# Shaping a minibinder for D-aminoacyl-tRNA deacylase

A phenylalanine sits midway along a strand of the target, D-aminoacyl-tRNA deacylase from *Acinetobacter baumannii*. The starting minibinder pairs its third strand with that strand and lays its first helix against a neighboring loop. All structures and binding effects here are computed, not measured.

Target sequence: MRALIQRVLEAKVEVDGQTTGEIKKGLLVFLGIGRDDTLATGQKLIDKILKYRIFDDEQGKMGWNVSQANGGILLVSQFTLMAQTQKGLRPDFGPAMPPSDAKALYEQLVEYTRSQFENVQTGIFAADMKVHLINDGPVTFNLEVEA

Starting binder: QNNLRNIKVELDRENGILYGSFRDKDGIKTEMIFDPGKDEEAIKKAFKQMLEVVRRTATDEQIEVFKKRMDKLLQ

The predicted pose of the binder on its target:
């Protein structure tokens, strides 16, 4: 399972001109679900994201996690994170979980994240999502937990 | 076994990108991308910030590899 994490001043998802989820300061999390991923795979990744100290503390060091920074989490499903390009310039999405199974796992992971953190916002799985953000930094992390 | 061979630290001064990668002590594959631009003080700050993440998530041996490579890139 892969996550692209971006520190933001604000972010939101729009679908058909309507906001489905919005945060101020926090983490924009793009989540890619692999074919062999399980709930345990995703919980390990989410737990790491929630504890990751990438926000400035009172001394200007990266000492705070998202909770200590009073931030939000915006979770967005992004199957394109599972792309392989090692064989050419055309991405291969074979490593991605099939959409119906991925939707079920994604919904379980959203529920898990909400059980661990209060300000959790989302998009709509497989919708034409328009993601708006203002970068804070920019600081970008790619995390992968192997199934 | 710590995988010291998978550690990368790269500074692209032309594009203003600081890149780091390693497998952390929990076995999580981690890529870190900072965009300080070309300003030397912003580059130094980005190295310090990356090292703060590495100190919390890497093994002692990995931390020393990052420090040595960062020192070379700042010379």
């Amino acid at each position: 399972m892969r996550a692209l994490i971006q520190r933001v001043l604000e972010a939101k998802v729009e679908v058909d001109g309507q906001t489905t989820g919005e945060i101020k300061k926090g983490l924009l999390v793009f989540l890619g679900i692999g074919r062999d991923d399980t709930l345990a795979t995703g919980q390990k990744l989410i737990d790491k994201i929630l504890k990751y100290r990438i926000f400035d503390d009172e001394q200007g060091k990266m000492g705070w996690n998202v909770s200590q920074a009073n931030g939000g989490i915006l979770l967005v499903s992004q199957f394109t994170l599972m792309a392989q390009t090692q064989k050419g310039l055309r991405p291969d999405f074979g490593p991605a979980m099939p959409p119906s199974d991925a939707k079920a796992l994604y919904e379980q992971l959203v529920e898990y994240t909400r059980s661990q953190f209060e300000n959790v916002q989302t998009g709509i799985f497989a919708a034409d999502m328009k993601v708006h953000l203002i970068n804070d930094g920019p600081v970008t992390f790619n995390l992968e937990v192997e199934a | 076994q710590n995988n010291l061979r998978n550690i990368k630290v790269e500074l692209d001064r032309e594009n203003g990108i600081l890149y780091g990668s390693f497998r952390d002590k929990d076995g999580i594959k981690t890529e870190m991308i900072f965009d300080p631009g070309k300003d030397e003080e912003a580059i130094k700050k980005a190295f310090k910030q990356m090292l703060e993440v590495v100190r919390r998530t890497a093994t002692d041996e990995q931390i020393e590899v990052f420090k040595k490579r960062m020192d070379k890139l700042l010379q």

Each substitution is made in the binder, on the best version so far, called the working design.

## T30I and E52D

The binder's strand residue T30 touches target L143, while its helix residue E52 hydrogen-bonds to the backbone of target M62. Is T30I with E52D a predicted gain, loss, or wash? A loss.

I30 adds target Y52 and D52 keeps the hydrogen bond, but binder K29 loses its salt bridge to target E146. The strand may sit less comfortably.

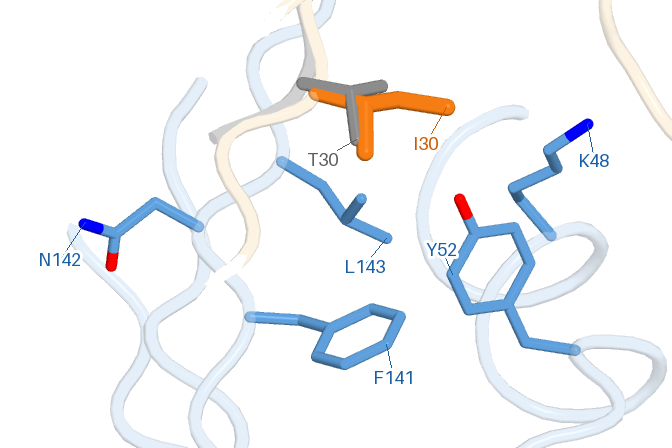
T30I near target Y52 and L143, with the old side chain gray, the new one orange and target residues blue. Only one of the repeated predictions is pictured each time, with dashes for its possible hydrogen bonds; the discussion ignores those that don't recur across predictions.

## T30I and D71N

Here the substitution beside target L143 comes with one at D71, on the binder's second helix, off the interface. Is the pair predicted to improve on the working design? No, it is a step backward.

I30 again reaches target Y52, binder K29 again loses its bridge, and N71 stays clear. Suspicion falls on the shared substitution.

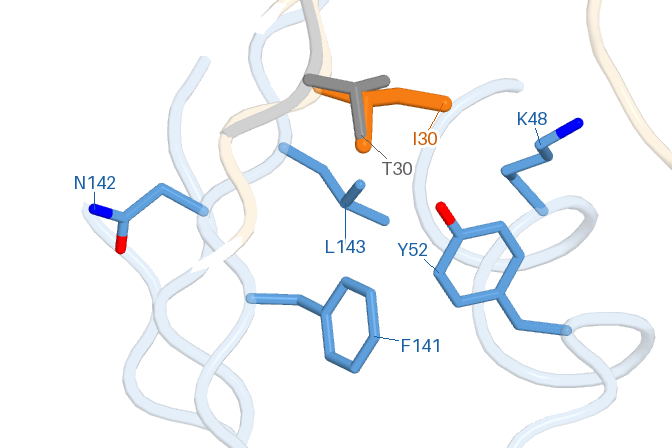
T30I with target Y52, F141 and L143.

## E52D

This shortens the acid that bonds to the backbone of target M62. Is E52D alone a predicted upgrade? No, more of a sidegrade, and it is not kept.

The bond survives, and binder Q49 gains one to target D56. Either acid apparently reaches this loop.

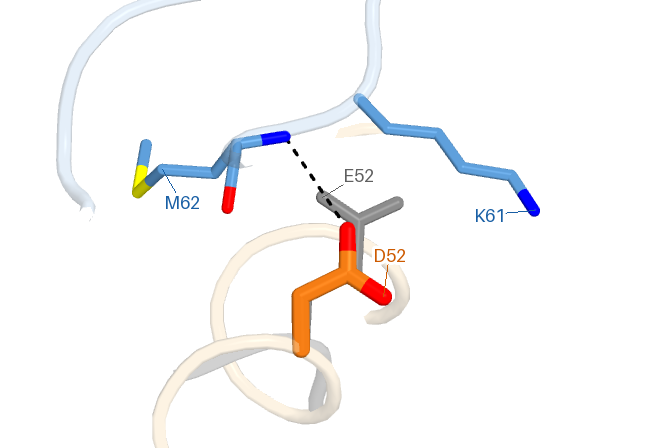
E52D beside target K61 and M62.

## T30I

Now the small, polar threonine against target L143 becomes a larger, nonpolar isoleucine with nothing else altered. Does T30I compute as a gain, loss, or wash? A loss.

I30 meets target Y52 instead of L143, and binder K29 lets go of target E146. This substitution is harmful by itself, perhaps because its bulk shifts the strand.

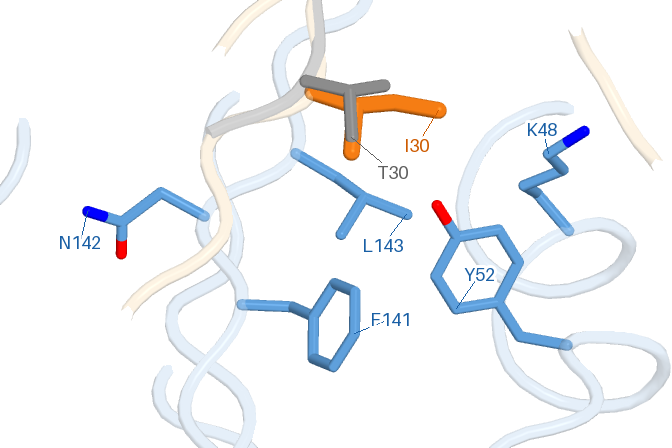
T30I amid target K48, Y52 and L143.

## D35G and L73A

Binder D35, in the loop after the pairing strand, rests against target P138; L73, on the second helix, has no lasting partner on the target. Are D35G and L73A predicted to be an improvement? Yes, and both enter the working design.

G35 forms a backbone hydrogen bond with target P138, and binder Q49 bonds to target D56. Flexible glycine may extend the strand pairing, though neither substitution is tested alone.

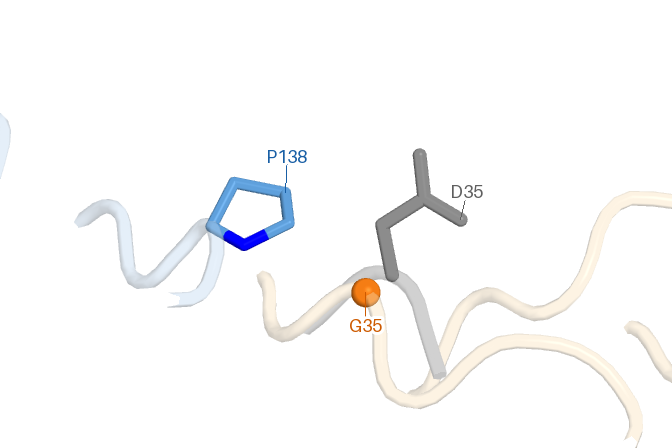
D35G next to target P138.

## G35Q and E52D

Binder G35 and E52 bond to the target backbone at P138 and M62, respectively. Is G35Q with E52D an expected upgrade? No, a sidegrade, so the working design stands.

Both bonds persist, and Q35 also leans on P138. That backbone bond evidently does not require glycine.

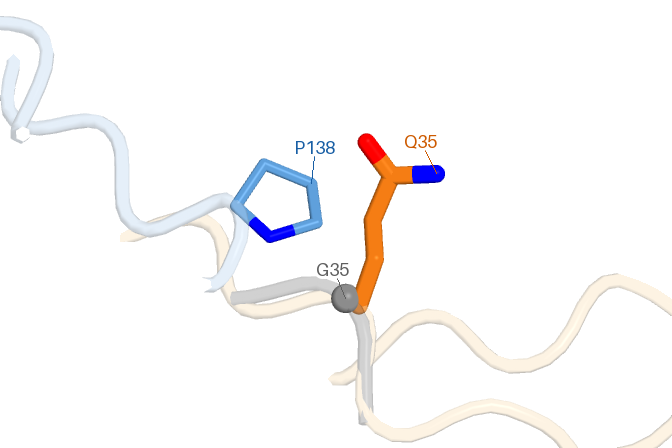
G35Q next to target P138.

## F34V

The ring of binder F34, on the pairing strand, nestles among target M62, V139 and F141. A quick check on F34V: predicted gain, loss, or wash? A large loss.

V34 only grazes target P138, and binder G35 loses its backbone bond. Valine suits strands, but seems too short to fill this hydrophobic patch.

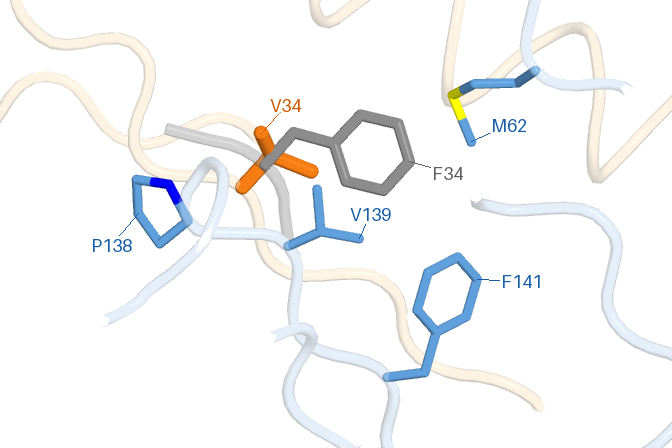
F34V with target M62, P138, V139 and F141.

## I28V and R56Y

Binder I28, on the strand, contacts target K44, K48, L143 and V145. On the helix, R56 lies against the similarly charged target R53 and bonds to the backbone of target M62. Is the pair predicted to do better? No, roughly equal, and it is set aside.

Y56 hydrogen-bonds to R53, V28 drops K44, and binder R23 loses its bridge to target E146. Gains and losses may cancel.

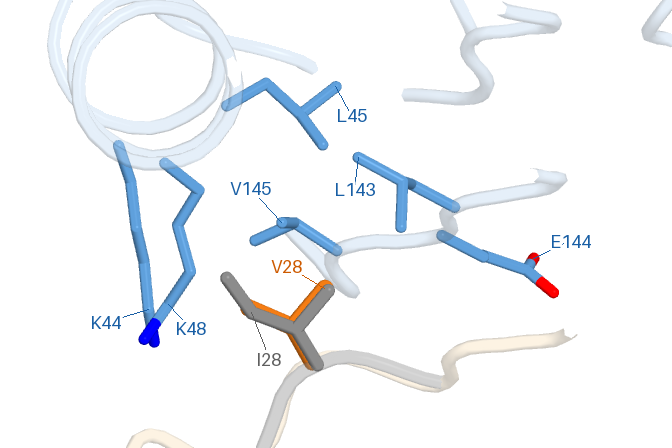
I28V among target K44, K48, L143 and V145.

## R56Q

The binder arginine facing target R53 now becomes a neutral glutamine. Is R56Q a predicted upgrade? Yes, and it is carried forward.

Q56 still touches R53 and bonds to its backbone, while binder V53 gains target Y52 and M62. Removing charge repulsion probably helps the helix settle. Tyrosine also removed the charge, but is bulkier and came with another substitution.

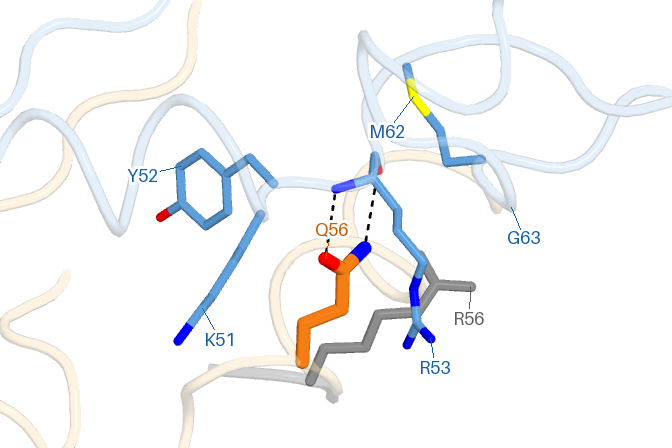
R56Q near target Y52, R53 and M62.

## I28V and E52D

Binder I28 spans target K44, K48, L143 and V145; E52 now touches target K61 besides bonding to M62. Is shortening both a computed gain, loss, or wash? A gain, and both join the working design.

V28 retains K48 and V145, while D52 keeps its bond and nestles against M62. Each appeared earlier in designs that changed little, so the benefit may depend on their combination or on the substitutions since adopted.

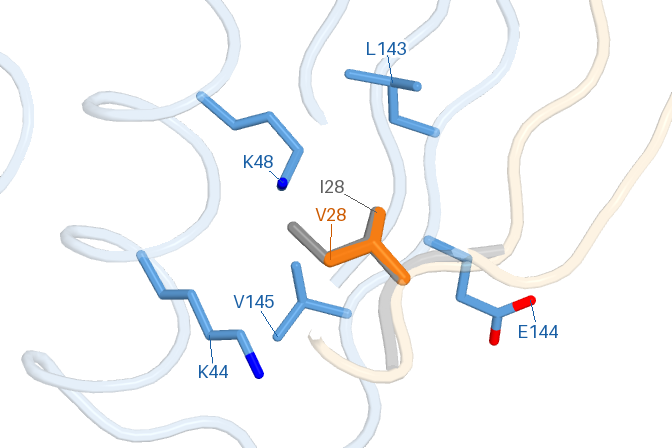
I28V beside target K44, K48 and V145.

## V28I and Q49R

Binder V28 touches target K48 and V145. The helix residue Q49 bonds to target D56 and the G60 backbone and rests on M62. Is V28I with Q49R a predicted improvement? No, a step backward.

I28 regains target K44. R49 bridges to D56 but loses G60 and approaches the positive target R7, while binder K45 loses its own bridge to D56. The new ion pair may merely displace an existing one.

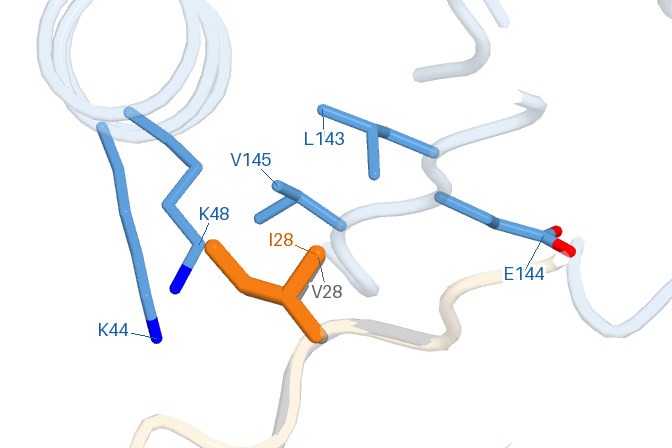
V28I beside target K44, K48 and V145.

## T30M and E31F

On the binder strand, T30 touches target L143, and E31 holds target N142 through both backbone and side chain. Are T30M and E31F a modelled upgrade? No, a downgrade.

M30 spreads over target Y52, F141 and L143, while F31 keeps only the backbone bond. The lost polar contact or extra bulk at position 30 could be responsible.

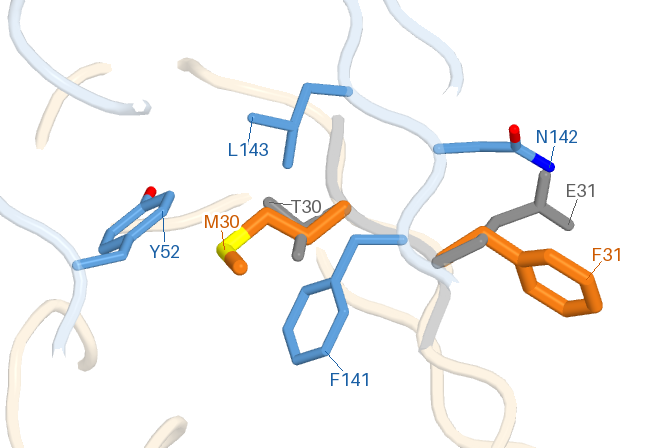
T30M and E31F with target Y52, F141, N142 and L143.

## K45Q and Q56Y

On the binder helix, K45 forms a salt bridge with target D56, and Q56 bonds to the backbone of target R53. Is this pair a predicted gain, loss, or wash? A large loss.

Y56 still hydrogen-bonds to R53, but Q45 only brushes target G60, and binder Q49 loses its bonds to the loop. Neutralizing the lysine may unravel this polar network, though tyrosine could share the blame.

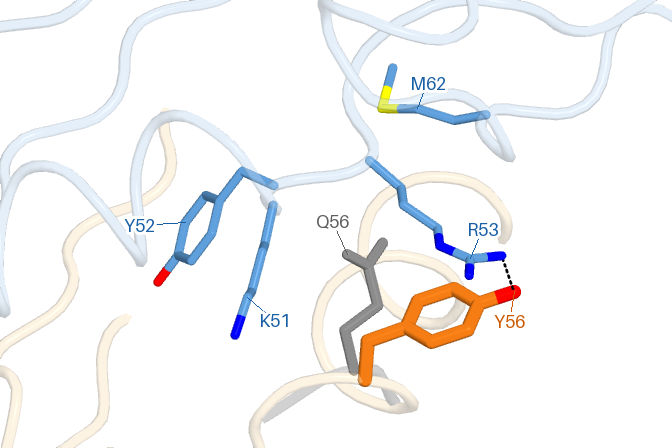
Q56Y near target Y52, R53 and M62.

## N6A

N6 lies in a binder loop that does not consistently meet the target. Is N6A expected to improve on the working design? No, it is roughly equal and is not adopted.

A6 likewise stays off the interface, which fits the result.

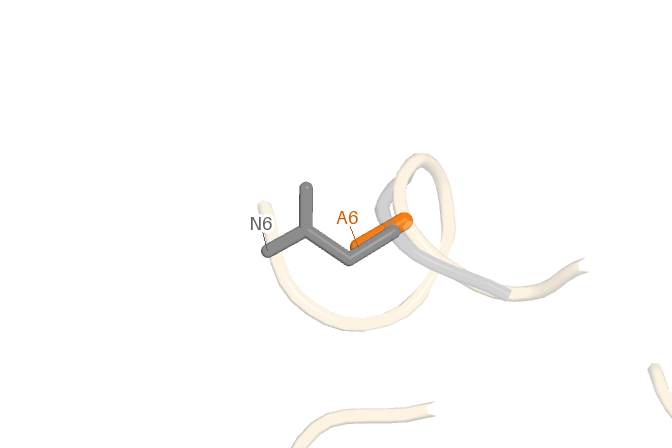
N6A, with no target residue near enough to draw.

## E31N and D52R

Binder E31 grips target N142, and binder D52 touches target M62 and bonds to its backbone. Is replacing both acids a predicted upgrade? No, a steep downgrade.

N31 keeps the strand pairing but loses the side-chain bond. R52 holds M62 and lies against target K61, while binder K45 and Q49 both release target D56. Added positive charge plausibly unsettles this lysine-bearing loop, though the two effects are not separated.

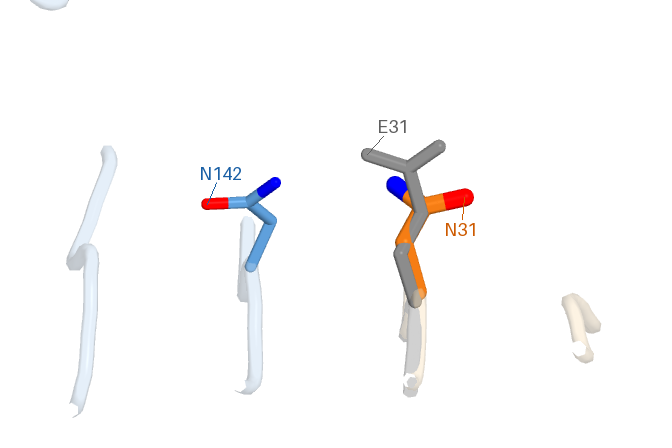
E31N opposite target N142.

## Q49K

Binder Q49 links the helix to target D56, G60 and M62. Does Q49K compute as a gain, loss, or wash? A loss.

K49 bridges to D56 but gives up the G60 bond, and binder K45 loses its bridge. As with arginine, a cation here seems to compete with K45, whereas glutamine works alongside it.

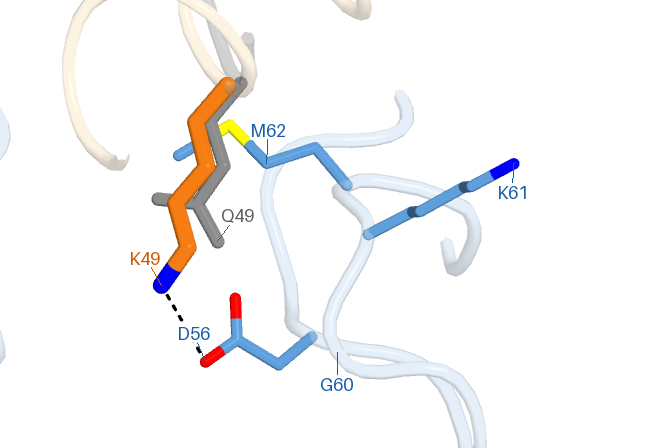
Q49K with target D56, G60 and M62.

## M32S and Q49N

Binder M32, on the strand, lies against target F141, and Q49 reaches target D56, G60 and M62. Are the shorter M32S and Q49N predicted to be an improvement? No, a long step backward.

S32 still touches F141, but binder F34 no longer does. N49 keeps only M62, and the bridge from binder K45 disappears. Both hydrophobic and polar contacts probably suffer, with neither substitution isolated.

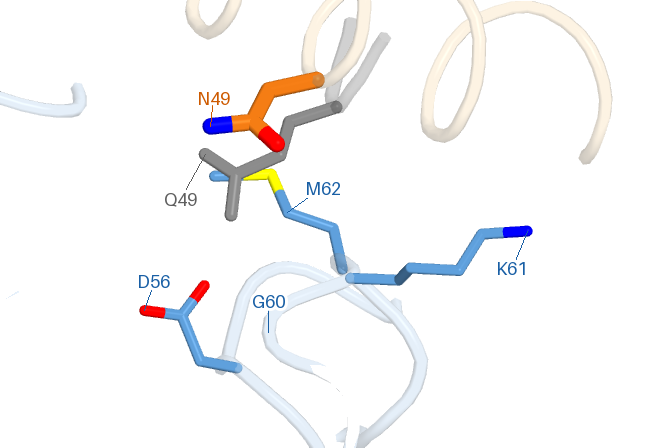
Q49N with target D56, G60 and M62.

## What this target wants

The best design carries I28V, D35G, E52D, R56Q and L73A. It is predicted to be far better than the start, with a confidently modelled interface.

Final binder: QNNLRNIKVELDRENGILYGSFRDKDGVKTEMIFGPGKDEEAIKKAFKQMLDVVRQTATDEQIEVFKKRMDKALQ

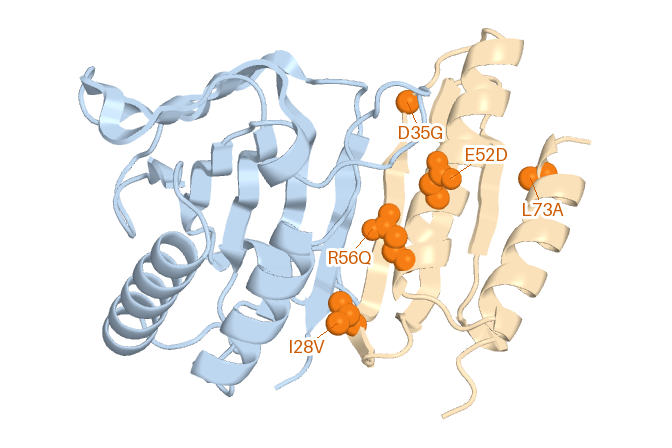
The final complex, with the target pale blue, the binder pale orange and side chains that differ from the start as orange spheres.

The predictions favor a binder whose backbone at positions 29, 31, 33 and 35 pairs with target E144, N142, T140 and P138. Along that strand they favor a large hydrophobic residue at 34, here phenylalanine against target M62, V139 and F141, and a small threonine at 30. Support for binder V28, E31 and M32 comes only from paired substitutions, and position 35 appears to accept glycine or glutamine.

On the binder helix, they favor lysine at 45 and glutamine at 49 sharing target D56, an acid at 52 by target M62, and neutral glutamine at 56 beside target R53. They disfavor shrinking 34, enlarging 30, placing a cation at 49, and combinations that break the bonds to target D56. An added contact should always be weighed against what its neighbors lose.